Scientist: The target is a transcriptional regulator from Paenibacillus, possibly a single domain of it: MKPRHEQILFAINLYMKKYNYSPSVREIGSMVGLKSVSALHRHLEILKGKGLIMWEPSKPRTLRLVDTQNN

The starting nanobody, numbered sequentially along the chain, is: QVQLQESGGGLVMTGGSLRLSCAVSGRTYLIISMAWFRQAPGKEREFVSGMDYIDNKIYSADSVKDRFTISRDKTKNTVYLQMNSLKPEDTAVYYCAALDENTILSPYSPKRYSYWGQGTQVTVSS

Modelled complex:
């Protein structure tokens, strides 16, 4: 996994554990030191394509990690 | 989902130093806290030092707080324990441990942590 992608996943998880609601895209960018919203969106699309995250289009604060422990 | 592997243990003279490493692999982004514990022969596993990633808080047992320093390398998924001014009573197997869920359990309690390494032996001789 690319270091940038791991940073993004870490930021999402940490934010959710701290606040119990989803971070905005801008907040994720701030946490990982990435100012370009378009670059961040490209990373998020890649992570979604890998099945690691999901969100609801056009709805803010719906980013979340995909749960892999449904056993 | 997460695997931990300690390294860096060995034999050192009283007053010497060692750096322990804990390599973290798997779904490392799930971890919200890391800690080092130690267990001497015939004793219970005891807390040494820990790091909470949510608030970036570090805690250490009183017996080691001026001698041992926990740190991490975010780019290598590695947590370290720098041990200085070692004493014979520091002789133990050292374990790293990881937490991936919020809990009311004390950061000093071994029961709090879900993942454990196999341990690395530290022996401090006179």
């Amino acid at each position: 996994m690319k270091p940038r992608h791991e940073q993004i996943l870490f930021a999402i998880n940490l934010y959710m554990k701290k606040y119990n609601y989803s971070p905005s895209v801008r907040e994720i960018g701030s946490m990982v030191g990435l100012k370009s919203v378009s670059a961040l969106h490209r990373h998020l699309e890649i992570l979604k394509g890998k099945g690691l995250i999901m969100w609801e289009p056009s709805k803010p604060r719906t980013l979340r990690l995909v749960d892999t422990q449904n056993n | 989902q997460v695997q931990l592997q300690e390294s860096g243990g060995g034999l050192v003279m009283t007053g010497g130093s060692l750096r322990l490493s804990c390599a973290v692999s798997g779904r490392t982004y799930l971890i919200i806290s890391m800690a080092w514990f130690r267990q001497a022969p015939g004793k219970e596993r005891e807390f040494v030092s820990g790091m909470d990633y949510i608030d970036n808080k570090i805690y250490s047992a009183d017996s080691v707080k001026d001698r041992f320093t926990i740190s991490r390398d975010k780019t290598k998924n590695t947590v370290y324990l720098q041990m200085n001014s070692l004493k014979p009573e520091d002789t133990a197997v050292y374990y790293c441990a990881a937490l991936d869920e919020n809990t009311i359990l004390s950061p000093y309690s071994p029961k709090r942590y879900s993942y454990w390494g196999q341990g690395t032996q530290v022996t401090v001789s006179s």

Colleague: The structures and binding effects are all predictions, not measurements, and may be mistaken.

Scientist: Take Y29L. The binder's Tyr29, in CDR1, packs against target Leu9, Phe10 and Leu65 and makes a backbone hydrogen bond to Asn13. What happens?

Colleague: Predicted affinity decreases sharply, and no reliable binding pose emerges. Leucine is hydrophobic, but probably cannot cover this nonpolar patch as an aromatic ring does. The starting design remains the incumbent, our best so far.

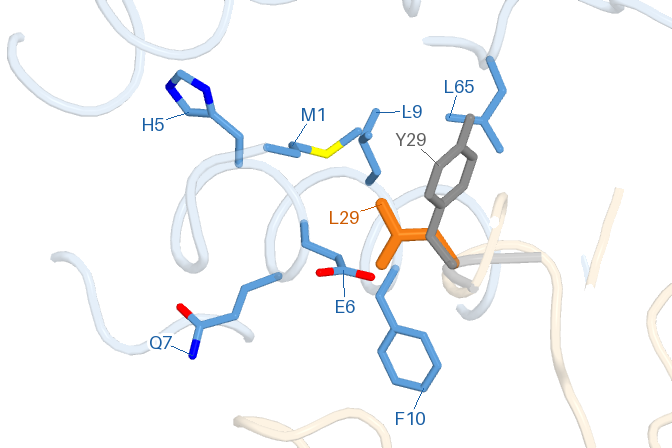
Y29L overlaid on the incumbent's pose near target Leu9, Phe10 and Leu65, with the old side chain gray, the new one orange and target residues blue. Throughout, dashed lines are the polar contacts of just the one model drawn; the text counts only contacts that most of the models share.

Scientist: What about D100G? Asp100, in CDR3, only grazes target Lys17.

Colleague: Predicted affinity is essentially unchanged, so the incumbent stays. Glycine also grazes Lys17, and the binder's Gln1 stops packing against target Gln69. Neither that packing nor the aspartate seems to contribute much.

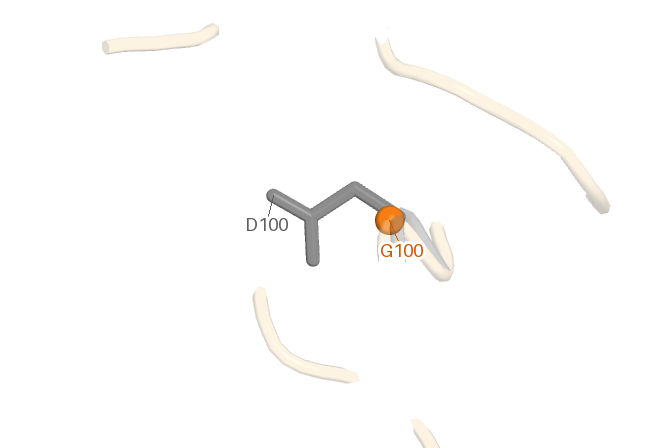
D100G, with no target residue close enough to be drawn.

Scientist: And T28I/E101W? Thr28 in CDR1 hydrogen-bonds to target Glu6, while Glu101 in CDR3 just brushes Lys17.

Colleague: This design badly underperforms in silico and has no dependable pose. Isoleucine lacks the hydroxyl to bond with Glu6, and tryptophan adds considerable bulk. Either mutation could be responsible.

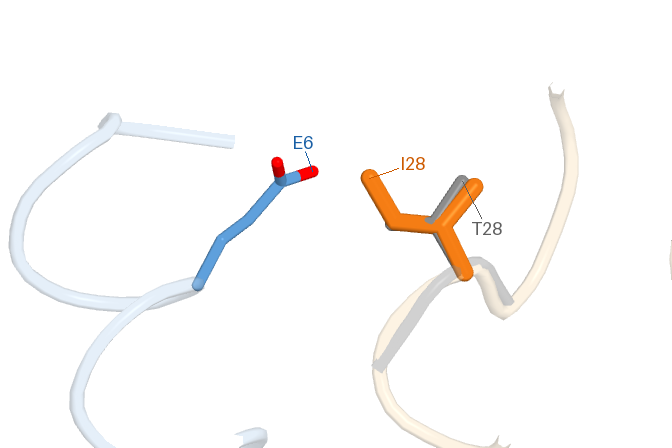
T28I beside target Glu6.

Scientist: How does Y29V do, replacing the ring that lies against target Leu9, Phe10 and Leu65?

Colleague: There is a large decrease in predicted affinity, and the pose is uncertain. As with leucine, a smaller aliphatic side chain seems unable to fill the tyrosine's place.

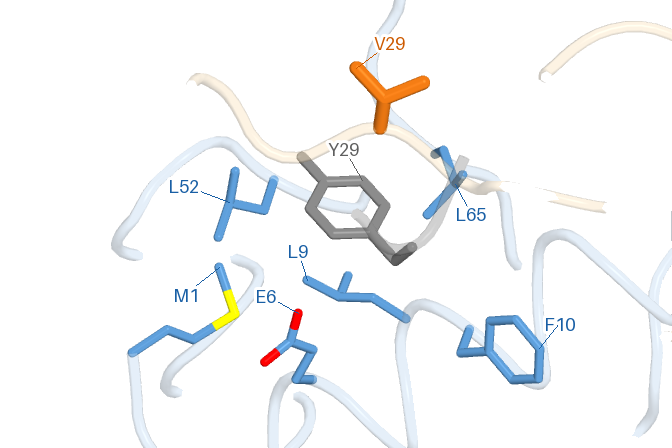
Y29V overlaid on the incumbent's pose near target Leu9, Phe10 and Leu65.

Scientist: Consider D55E. Asp55, in CDR2, has no stable contact with the target.

Colleague: Predicted affinity increases, and this becomes the incumbent. Glu55 just reaches target Lys18, while the binder's Gln1 no longer packs against Gln69. The longer side chain may bring its negative charge nearer the lysine, though so light a contact leaves that tentative.

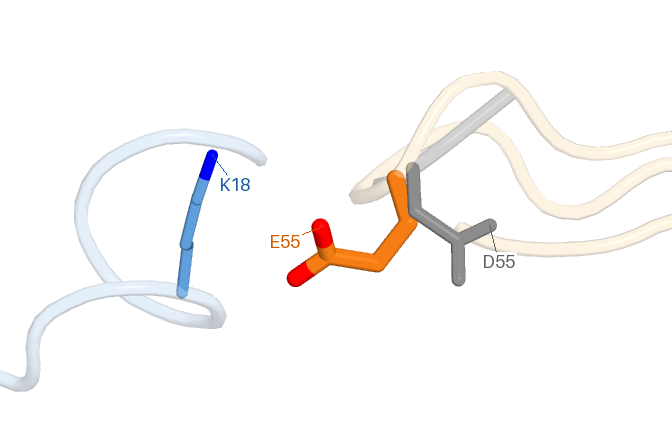
D55E beside target Lys18.

Scientist: With Glu55 in place, what does L30Q do? Leu30, in CDR1, makes a backbone hydrogen bond to target Asn13.

Colleague: It underperforms the incumbent in silico by a wide margin. Gln30 keeps that bond, so the contacts don't explain the loss. Leucine may help hold the loop in shape.

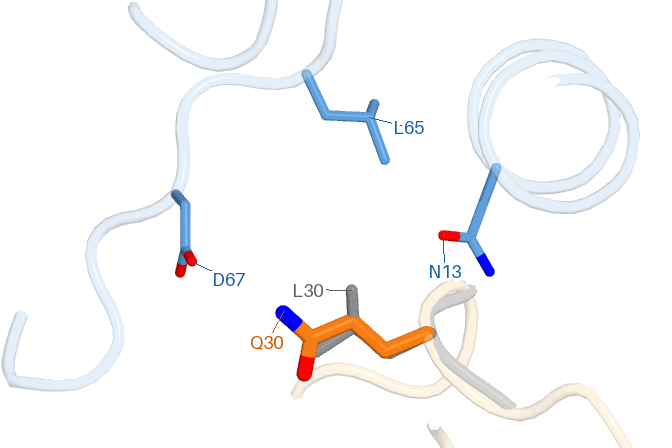
L30Q near target Asn13, Leu65 and Asp67.

Scientist: Then L30N/N102Q? Besides Leu30, with its bond to target Asn13, this changes Asn102 in CDR3, which packs against target Lys17 and hydrogen-bonds to its backbone.

Colleague: Predicted affinity decreases steeply, with no convincing pose. A polar residue at 30 could be unfavorable, and the longer glutamine at 102 could misplace the amide. This design cannot separate those effects.

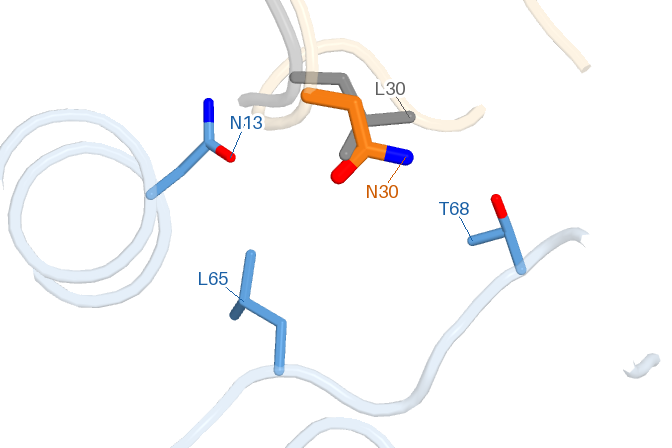
L30N near target Asn13, Leu65 and Thr68.

Scientist: What about N102G alone, at the residue that packs on and bonds to target Lys17?

Colleague: The result is a large decrease in predicted affinity. Gly102 has no lasting contact with the target, which suggests that the asparagine side chain anchors CDR3 to Lys17.

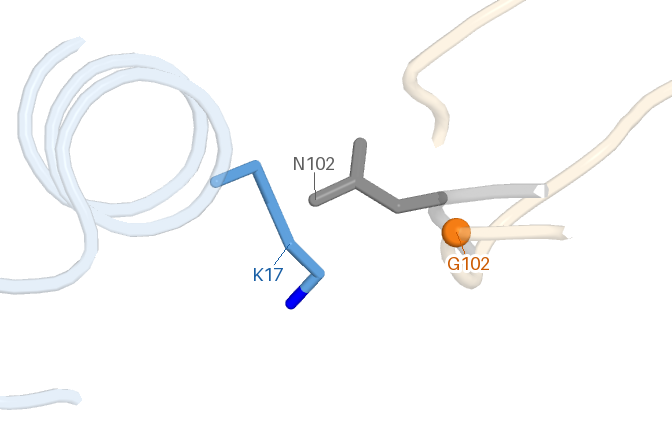
N102G beside target Lys17.

Scientist: How about I32F? Ile32, in CDR1, rests against target Leu14 and Lys17.

Colleague: In silico, it underperforms severely and yields no trustworthy pose. The space against this target helix may suit a branched aliphatic side chain but be too tight for a rigid ring.

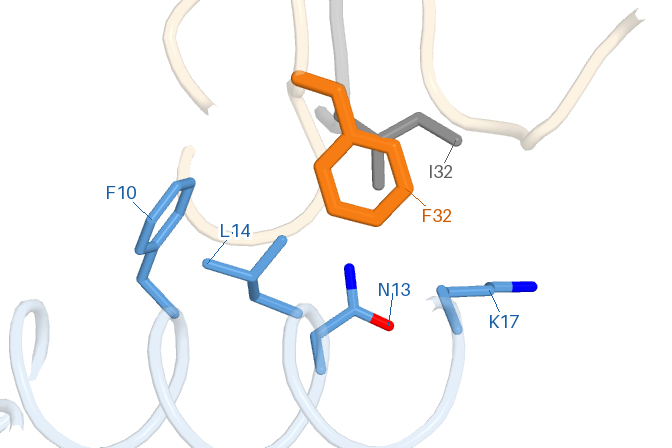
I32F among target Phe10, Asn13, Leu14 and Lys17.

Scientist: And L30P, where the leucine's backbone bonds to target Asn13?

Colleague: Predicted affinity decreases greatly, and the pose is unresolved. Proline has no backbone NH and restricts the loop's geometry. Since glutamine also fared poorly with the bond intact, leucine itself probably matters too.

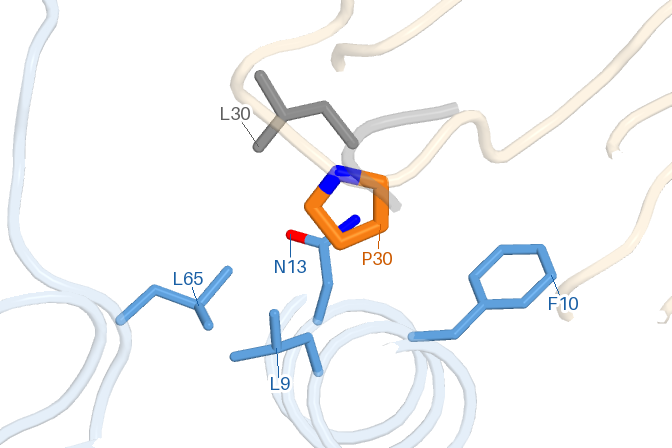
L30P overlaid on the incumbent's pose near target Leu9, Phe10, Asn13 and Leu65.

Scientist: What does Y53I do? Tyr53, in CDR2, packs against target Phe10 and Leu14.

Colleague: That design strongly underperforms in silico. Ile53 still meets both residues, but the binder's Ile32 loses its packing on Leu14. The broad ring may support the neighboring side chain as well as covering the target.

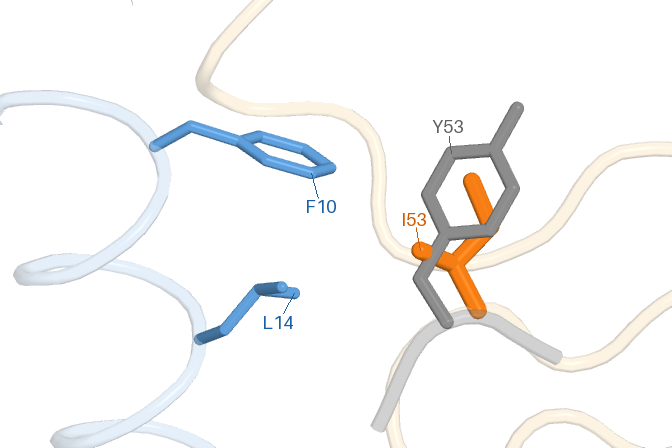
Y53I beside target Phe10 and Leu14.

Scientist: Consider I31V/E101R. Ile31, in CDR1, lightly touches target Phe10, Asn13 and Leu14, and Glu101 grazes Lys17.

Colleague: It outperforms in silico and becomes the incumbent, with Glu55 retained. Val31 and Arg101 make the same faint contacts as before, so these offer no explanation. Loop shape or overall charge may be involved, but neither mutation can be credited alone.

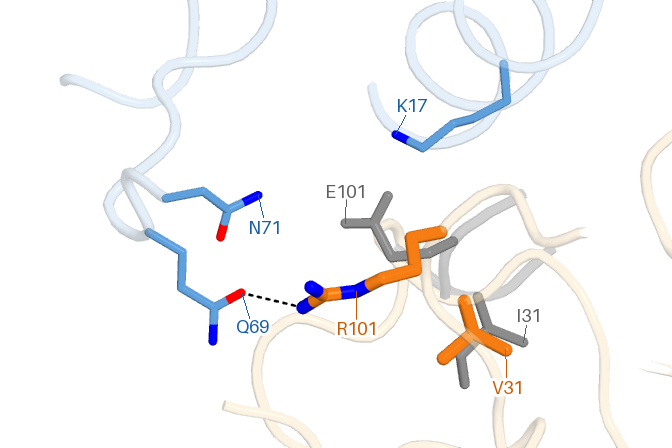
I31V/E101R, shown with target Lys17, Gln69 and Asn71.

Scientist: From there, what about V31L/I54V? Val31 skims target Phe10, Asn13 and Leu14, while Ile54 in CDR2 packs against Lys17 and Lys18.

Colleague: Predicted affinity decreases, so the incumbent stands. Leu31 skims the same residues, and Val54 keeps Lys18 but loses Lys17. Less coverage of the lysines' hydrocarbon stems is a plausible cause, though Leu31 may contribute.

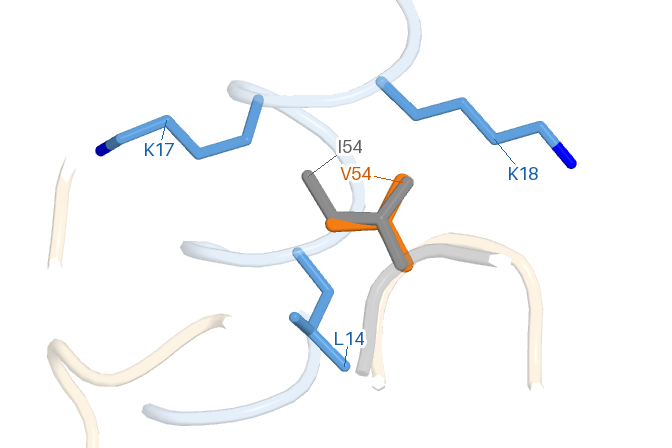
I54V near target Leu14, Lys17 and Lys18.

Scientist: And N102P, replacing the asparagine that packs against target Lys17 and bonds to its backbone?

Colleague: A steep decrease in predicted affinity follows. Pro102 still packs against Lys17, but the hydrogen bond is gone. Taken with the glycine result, this suggests that the bond matters and packing alone is insufficient.

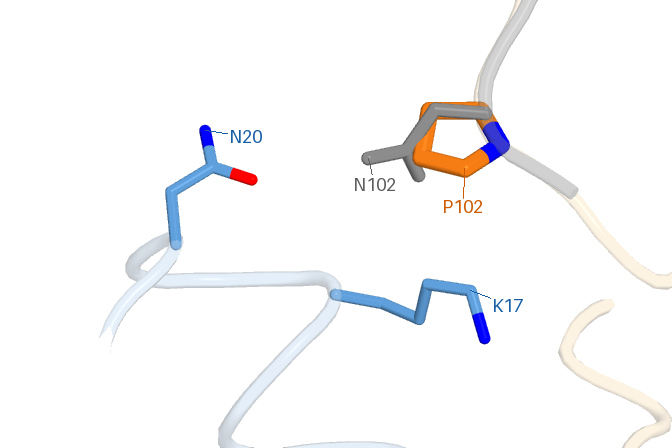
N102P near target Lys17 and Asn20.

Scientist: How does L30N/I54G fare? Leu30 has its backbone bond to target Asn13, and Ile54 lies across Lys17 and Lys18.

Colleague: It underperforms heavily in silico, without a credible pose. Glycine leaves no side chain to pack against the lysines, but other designs that replace Leu30 also fare poorly, so either mutation could explain it.

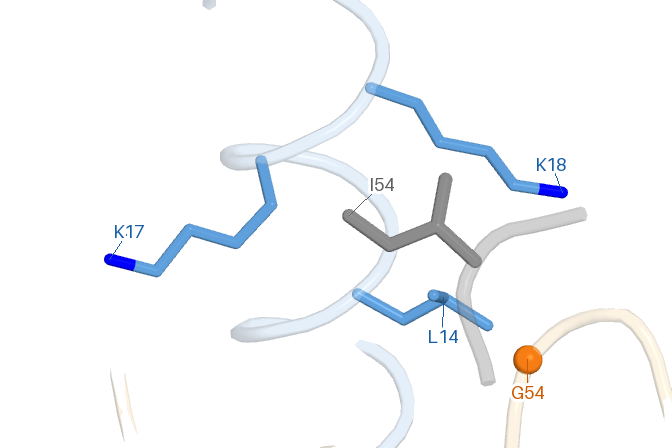
I54G near target Leu14, Lys17 and Lys18.

Scientist: What about I32V/R101H? Ile32 packs against target Leu14 and Lys17, and Arg101 only brushes Lys17.

Colleague: Predicted affinity decreases sharply. Val32 keeps Lys17 but loses Leu14, His101 still brushes Lys17, and the binder's Asn102 stops packing against that lysine. Valine may be too short, although the histidine could also unsettle CDR3.

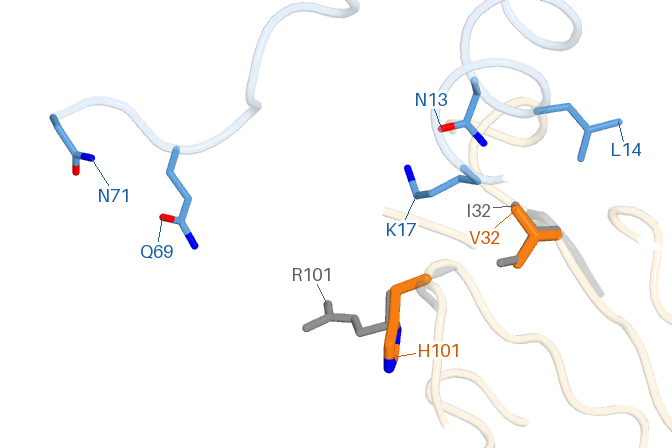
I32V/R101H, shown with target Asn13, Leu14, Lys17, Gln69 and Asn71.

Scientist: Which design is best overall?

Colleague: The one carrying I31V/D55E/E101R, which far outperforms the start in silico and has a confidently predicted interface: QVQLQESGGGLVMTGGSLRLSCAVSGRTYLVISMAWFRQAPGKEREFVSGMDYIENKIYSADSVKDRFTISRDKTKNTVYLQMNSLKPEDTAVYYCAALDRNTILSPYSPKRYSYWGQGTQVTVSS

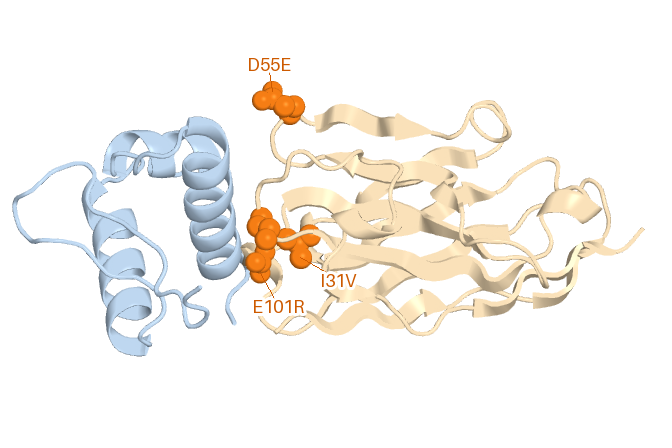
The final complex, with the target pale blue, the binder pale orange and side chains that differ from the start as orange spheres.

Scientist: So what does this target want from a binder?

Colleague: The predictions favor a mostly hydrophobic cover over its helical face, secured by hydrogen bonds. They favor aromatic rings at binder positions 29 and 53, with Tyr29 on target Leu9, Phe10 and Leu65, and Tyr53 on Leu14. Isoleucine appears to be the best fit tried at 32, against Leu14 and Lys17, and at 54, along Lys17 and Lys18, though the evidence at 54 comes only from paired mutations.

They also favor keeping Leu30 and an asparagine at 102 to bond with the target's Lys17 backbone. In the final model, the backbones of binder residues 29 and 30 bond to target Asn13, the binder's Thr28 and framework Asn77 bond to Glu6, and its Arg27 bonds to Thr68 and the Val66 backbone. Arg27 and Asn77 are never varied, so their importance is untested.

The predicted gains come from the rim, with glutamate at 55 near target Lys18 and the pairing of Val31 with Arg101. The predictions argue against swapping either tyrosine for a smaller aliphatic residue, putting a ring at 32, placing a polar residue or proline at 30, or giving up the hydrogen bond at 102.